# Replacements in a minibinder for an Lrp/AsnC family transcriptional regulator

The target is an Lrp/AsnC family transcriptional regulator.

Target sequence: MPDAFVLFKTEPSHEHDVYIALDGHPEVAEVHALYGEFDLLIRITSTDSKTLSNLLMNTFRRINGVRETQTMIAVEGA

Starting binder: SLPEEARRELEELVRLLEARLARARANGEDPGLIREIEVAIWKHESNISFLEHANGTTAKVFSPEQIARQARLMRDGAREDVRRLAQ

All structures and binding effects described here come from prediction rather than measurement.

## Step 1: F50N and Q70N

Do F50N and Q70N leave the binder binding better or worse than the starting design, our first incumbent? Worse, the prediction says. Binder Phe50 lies against target His32 and Leu34, while Gln70 meets target Leu34 and Tyr35 and hydrogen-bonds to the Tyr35 backbone. Asparagine offers less nonpolar surface than phenylalanine and less reach than glutamine, but the variant cannot be placed reliably, so either could be responsible.

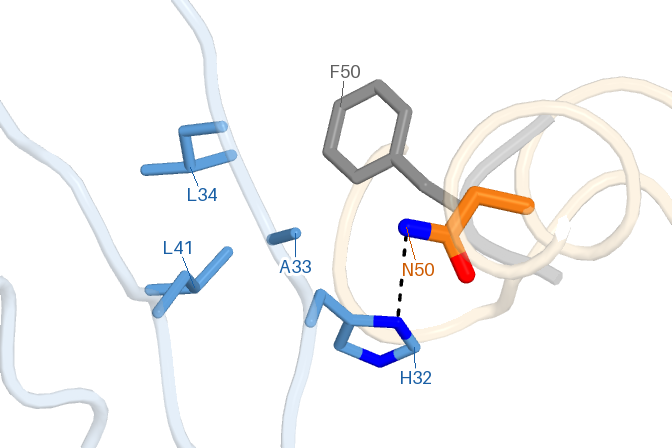
F50N beside target His32, Ala33, Leu34 and Leu41, with the old side chain gray, the new one orange and target residues blue. The close-ups each come from a single predicted structure, whose polar contacts are dashed; the text goes by what most predictions agree on, which may be fewer bonds.

## Step 2: S46R and L73F

True or false: with S46R and L73F, the binder no longer binds as well as the incumbent? True, predicted binding is weaker. The binder's small Ser46 hydrogen-bonds to the backbone of target Ala33, and its Leu73 rests on target Tyr35. Both replacements add bulk and may crowd these sites, though the variant's position is too uncertain to tell.

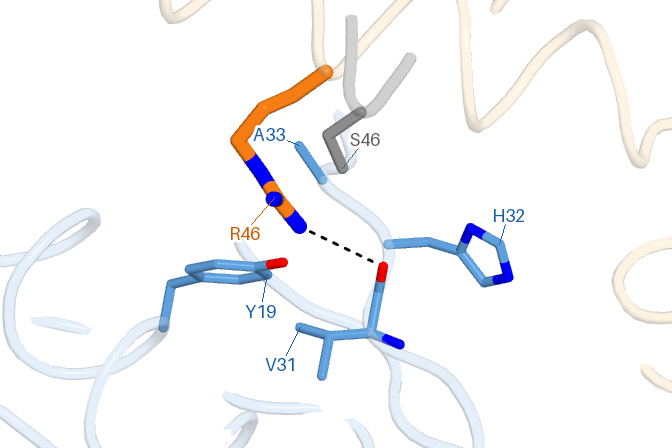
S46R near target Tyr19, Val31, His32 and Ala33.

## Step 3: Q70F

Does Q70F make the association less stable? Yes, far less stable in the model. No dependable complex emerges, but phenylalanine's side chain cannot make Gln70's hydrogen bond to the target Tyr35 backbone. A ring seems a poor substitute here, even beside the target's nonpolar Leu34.

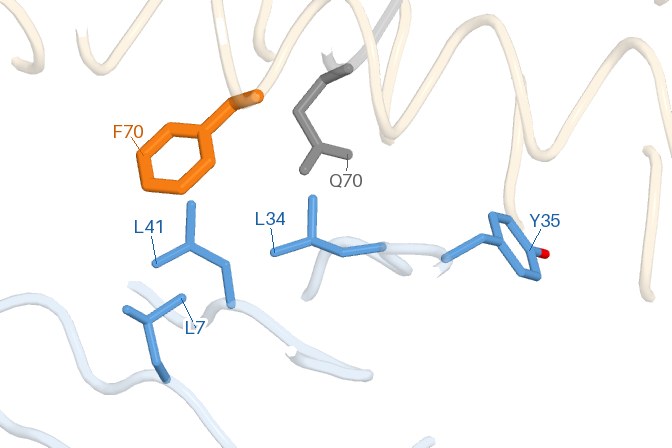
Q70F among target Leu7, Leu34, Tyr35 and Leu41.

## Step 4: W42Q and T57M

Do W42Q and T57M make the binder bind better? No, it is predicted to bind far worse, with no clear placement. Trp42, on the binder's second helix, spreads across target Glu15, His16 and Tyr19. Thr57, on the third, hydrogen-bonds to target Glu30 and touches Arg43. The pair gives up a broad ring and a hydroxyl, and we cannot apportion the loss.

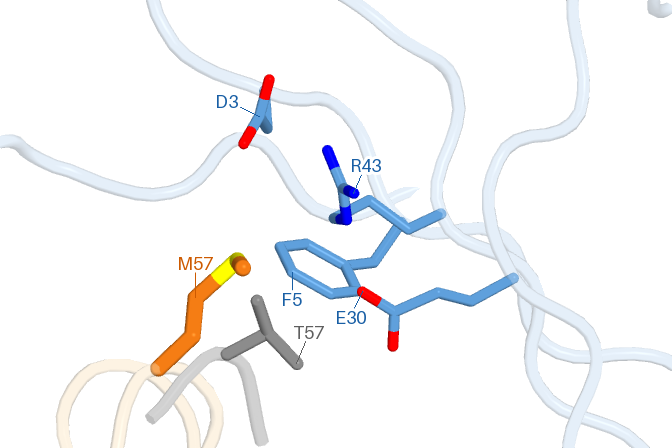
T57M, laid onto the earlier design's pose, near target Asp3, Phe5, Glu30 and Arg43.

## Step 5: R35Y and Q70T

Is the variant with R35Y and Q70T worth pursuing? No, its computed binding is much weaker. Tyrosine lacks the charge for binder Arg35's salt bridge to target Asp17, and threonine is probably too short to reach the target Tyr35 backbone as Gln70 does. Without a trustworthy structure, both explanations remain guesses.

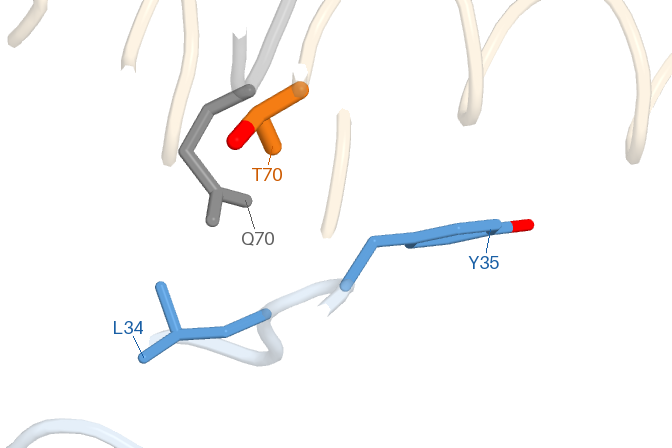
Q70T beside target Leu34 and Tyr35.

## Step 6: H44F and Q70F

Does the variant with H44F and Q70F bind less well than the incumbent? Yes, less well, by prediction. Binder His44 only grazes target Tyr35, and Gln70's hydrogen bond is again forfeited. The drop is smaller than with Q70F alone, but neither variant settles convincingly on the target, so contacts cannot explain the difference.

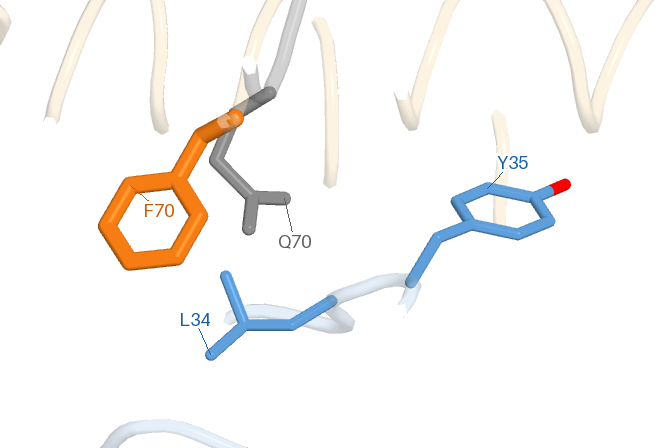
Q70F next to target Leu34 and Tyr35.

## Step 7: W42N

Is binding better or worse with W42N? Far worse, as modelled. This time binder Trp42 changes alone. The new arrangement is unresolved, but a small amide can hardly cover target Glu15, His16 and Tyr19 as an indole does. That would also fit the earlier result with glutamine.

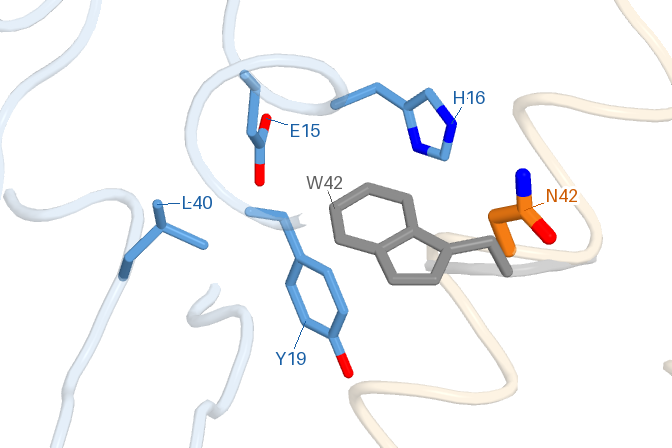
W42N facing target Glu15, His16, Tyr19 and Leu40.

## Step 8: V39L and F50Y

True or false: V39L and F50Y weaken binding? False, predicted binding improves, and this becomes the incumbent. Binder Leu39 meets target His16 as valine did, and Tyr50 keeps phenylalanine's contacts with target His32 and Leu34. Slightly larger side chains may fill these sites better, but neither can take sole credit. The gain comes despite losing binder Arg35's salt bridge to target Asp17.

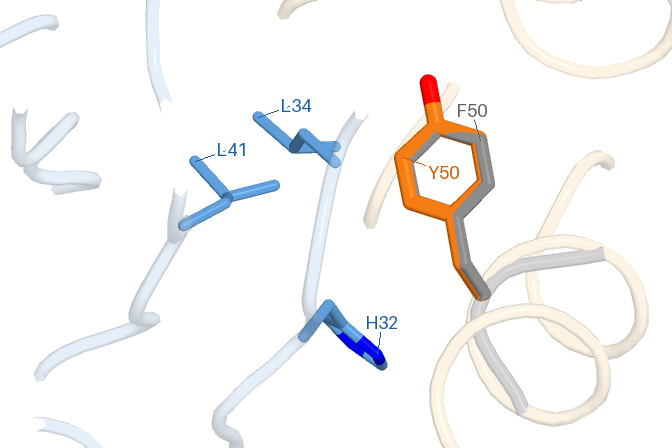
F50Y beside target His32, Leu34 and Leu41.

## Step 9: S46T

Does S46T destabilize the association? Yes, the computed association is far less stable. Binder Thr46 touches target Tyr19 but loses serine's hydrogen bond to the target Ala33 backbone. In these surroundings, the extra methyl group may hinder a close approach to that strand.

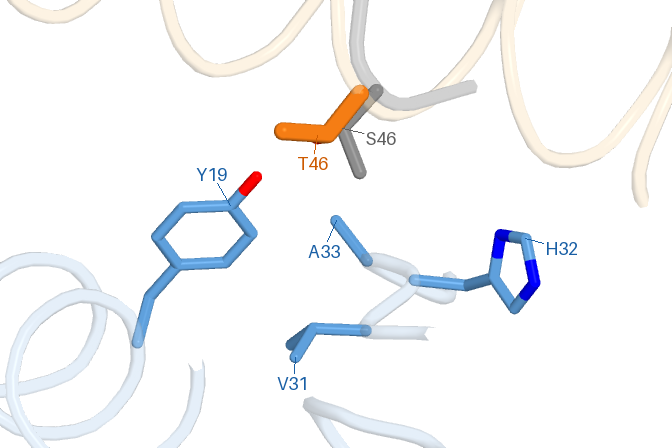
S46T near target Tyr19, Val31, His32 and Ala33.

## Step 10: F62Q

Does F62Q strengthen binding? No, predicted binding falls. Phe62, in a binder loop, lies against target Leu41, which glutamine only brushes. Binder Thr57 also loses its packing against target Glu30. A polar amide appears ill suited to this nonpolar patch.

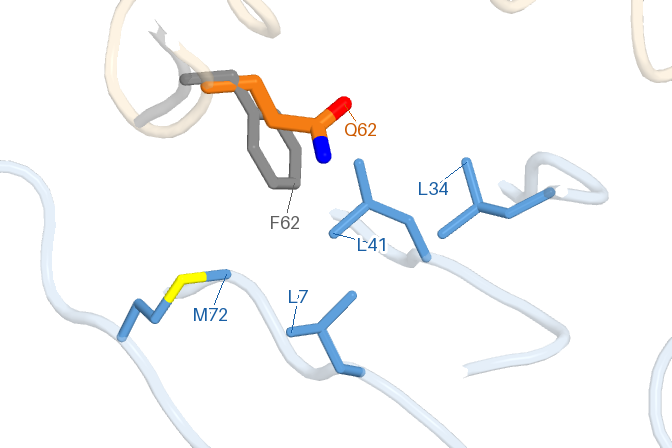
F62Q among target Leu7, Leu34, Leu41 and Met72.

## Step 11: N47M and T57S

Are N47M and T57S worth pursuing? Yes, the variant is expected to bind better and takes over as incumbent. Binder Asn47 hardly reaches the target, whereas the longer, nonpolar methionine settles against target Ala33 and Tyr35. Ser57 gives up threonine's packing against target Glu30 and Arg43 but keeps the Glu30 hydrogen bond and the Phe5 contact.

Nearby, binder Ser49 gains a hydrogen bond to target His32, and binder Tyr50 reaches target Leu41. This step alone cannot separate the two replacements.

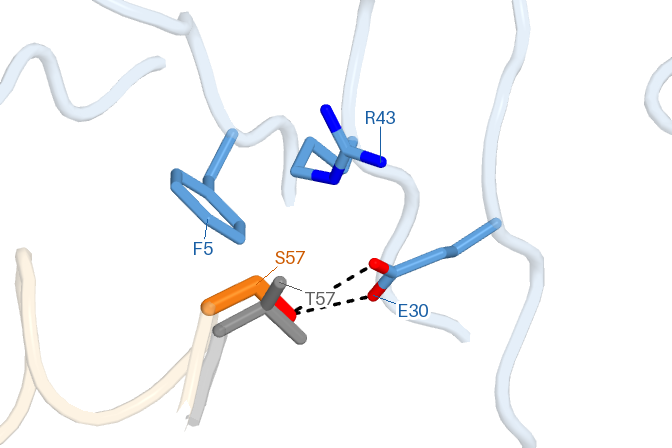
T57S beside target Phe5, Glu30 and Arg43.

## Step 12: F62Y and L73S

Does the variant with F62Y and L73S bind less well than the incumbent? Yes, far less well in the prediction. Binder Phe62 sits against target Leu41 and Met72, while tyrosine merely skims target Leu7 and Leu34, perhaps because its hydroxyl fits this greasy site poorly. Ser73 still touches target Tyr35, but binder Gln70 loses its hydrogen bond to that residue's backbone. Either replacement could contribute.

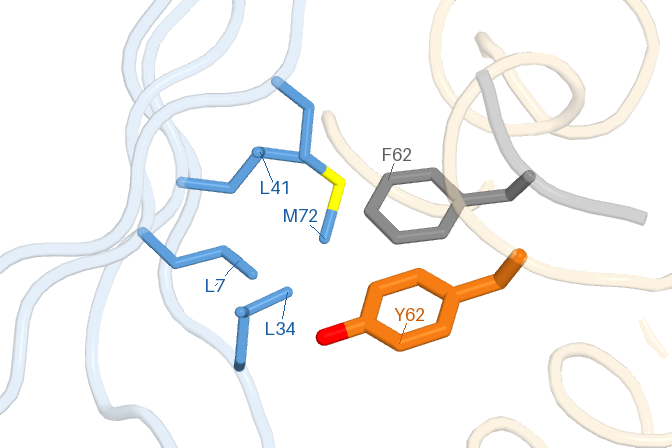
F62Y among target Leu7, Leu34, Leu41 and Met72.

## Step 13: S46T

Does S46T leave binding better or worse than the present incumbent's? Better, the model says, and it is carried forward. Binder Thr46 contacts target Tyr19, His32 and Ala33, and its backbone hydrogen-bonds to that of Ala33. Binder Ser49 adds a backbone hydrogen bond to target His32, and binder His53 bonds to target Glu30.

Why the reversal from step 9? The binder now has Met47 and Ser57, which may seat the helix so that threonine's methyl group fits.

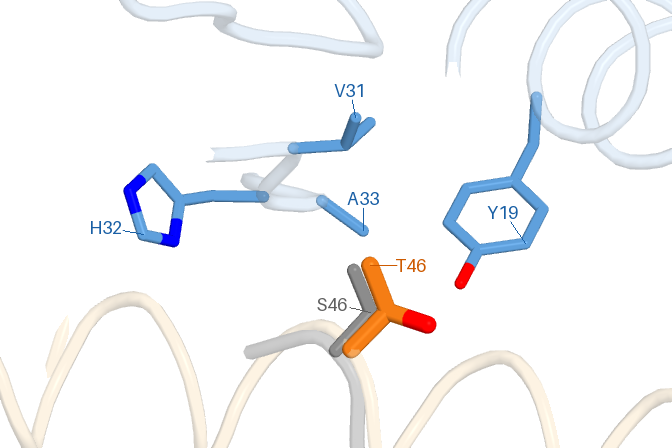
S46T with target Tyr19, Val31, His32 and Ala33.

## Step 14: M47N

True or false: with M47N, the binder no longer matches the incumbent? True, modelled binding is far weaker. Binder Met47 covers target Ala33, Leu34 and Tyr35, all of which asparagine scarcely reaches. A new salt bridge from binder Lys43 to target Glu15 does not compensate. This isolates methionine's value, at least beside Thr46, and suggests that Ser57 alone cannot make threonine favorable.

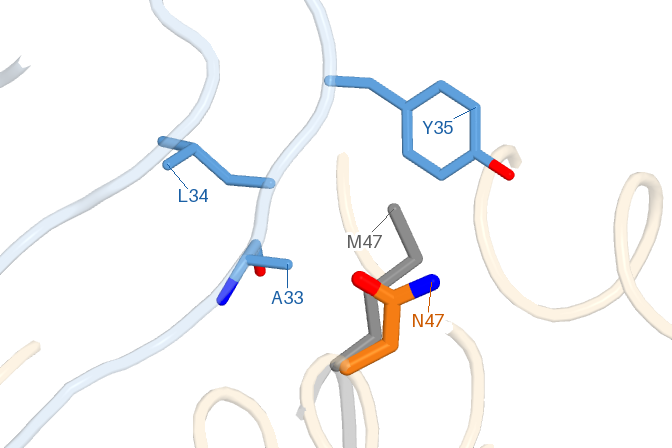
M47N beside target Ala33, Leu34 and Tyr35.

## Step 15: Y50L

Does Y50L make the association less stable? No, predicted stability is about the same, and the incumbent stays. Binder Leu50 loses tyrosine's contact with target Leu41 but keeps those with His32 and Leu34, along with the backbone hydrogen bond to His32. A sizeable nonpolar side chain seems sufficient, even without a ring.

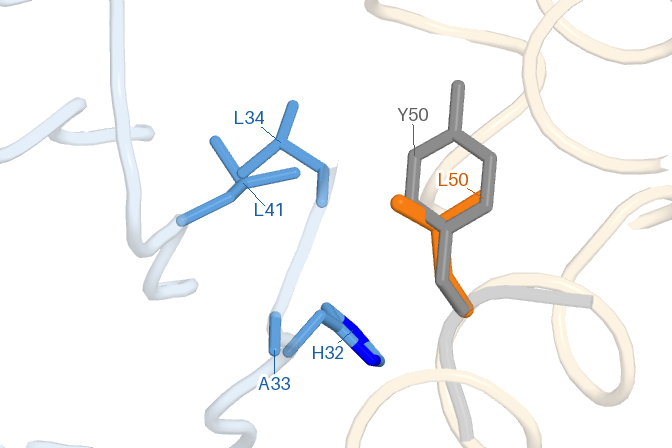
Y50L near target His32, Ala33, Leu34 and Leu41.

## Step 16: H53Q

Does H53Q improve binding? No, computed binding stays about level, so His53 remains. Glutamine still touches target Glu30 but loses histidine's hydrogen bond to it and the contact with target His32. Binder Ser49 gains a hydrogen bond to the target Val31 backbone, which may offset those losses.

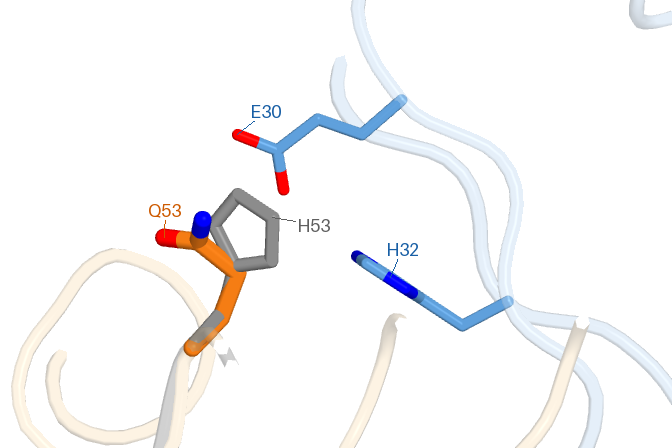
H53Q beside target Glu30 and His32.

## Step 17: Y50S

Is Y50S worth pursuing? No, it is predicted to bind far worse. Binder Ser50 hydrogen-bonds to target His32 and the Ala33 backbone, yet abandons target Leu34 and Leu41. Binder Thr46 and Ser49 also lose their backbone hydrogen bonds. Since leucine is tolerated, nonpolar bulk probably matters more here than extra polar contacts.

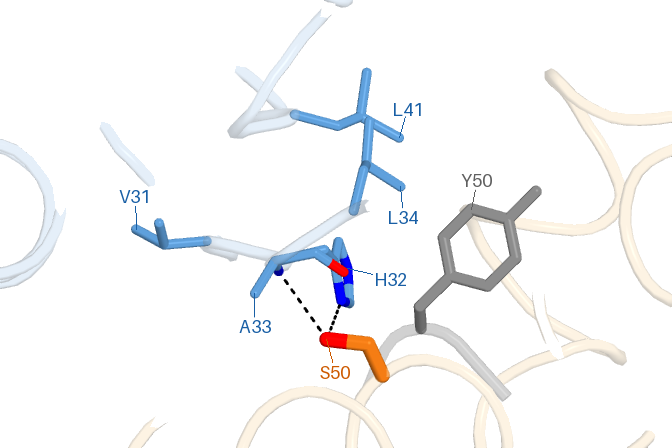
Y50S near target Val31, His32, Ala33, Leu34 and Leu41.

## Step 18: K60Q and V61D

Does the variant with K60Q and V61D bind less well than the incumbent? Yes, much less well, according to the prediction, and its placement is uncertain. Glutamine removes the charge behind binder Lys60's salt bridge to target Asp3. Aspartate introduces a charge where binder Val61 nestles against target Phe5, Met72 and Ala74. Either could be costly.

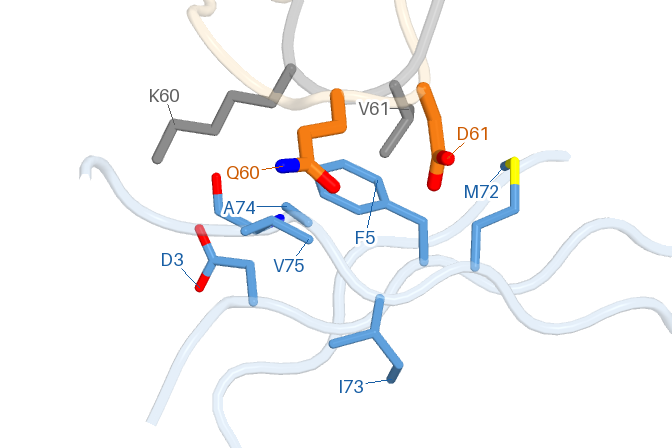
V61D and K60Q, laid onto the earlier design's pose, near target Asp3, Phe5, Met72 and Ala74.

## The resulting design

The best design is that of step 13, carrying V39L, S46T, N47M, F50Y and T57S. Its interface is modelled with confidence, and it is predicted to bind far better than the start.

Final binder: SLPEEARRELEELVRLLEARLARARANGEDPGLIREIELAIWKHETMISYLEHANGSTAKVFSPEQIARQARLMRDGAREDVRRLAQ

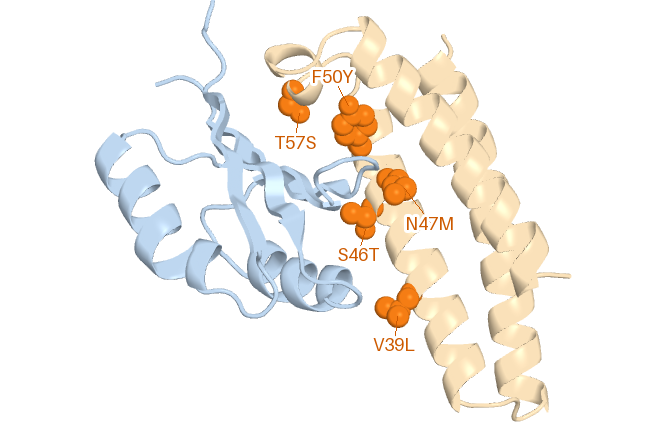
The whole final complex, with the target pale blue, the binder pale orange and side chains that differ from the start as orange spheres.

## What does this target want?

On the binder's second helix, the predictions favor a broad tryptophan at 42 over the target's Glu15, His16 and Tyr19. They also favor nonpolar bulk along the target's His32 to Tyr35, from methionine at binder position 47 and tyrosine or leucine at 50. Threonine at 46 helps only in the design that already has Met47 and Ser57, while position 53 accepts histidine or glutamine.

Further along the binder, they favor Phe62 against target Leu41 and Met72, and Gln70 reaching the target Tyr35 backbone. The best design also keeps a hydroxyl at 57 for target Glu30, Lys60 for target Asp3 and nonpolar Val61 by target Phe5, though these positions are never changed alone.

The predictions discourage small or polar substitutes at binder positions 42, 47, 50 and 62, and a phenyl ring at 70. They also caution against judging a replacement apart from its neighbors.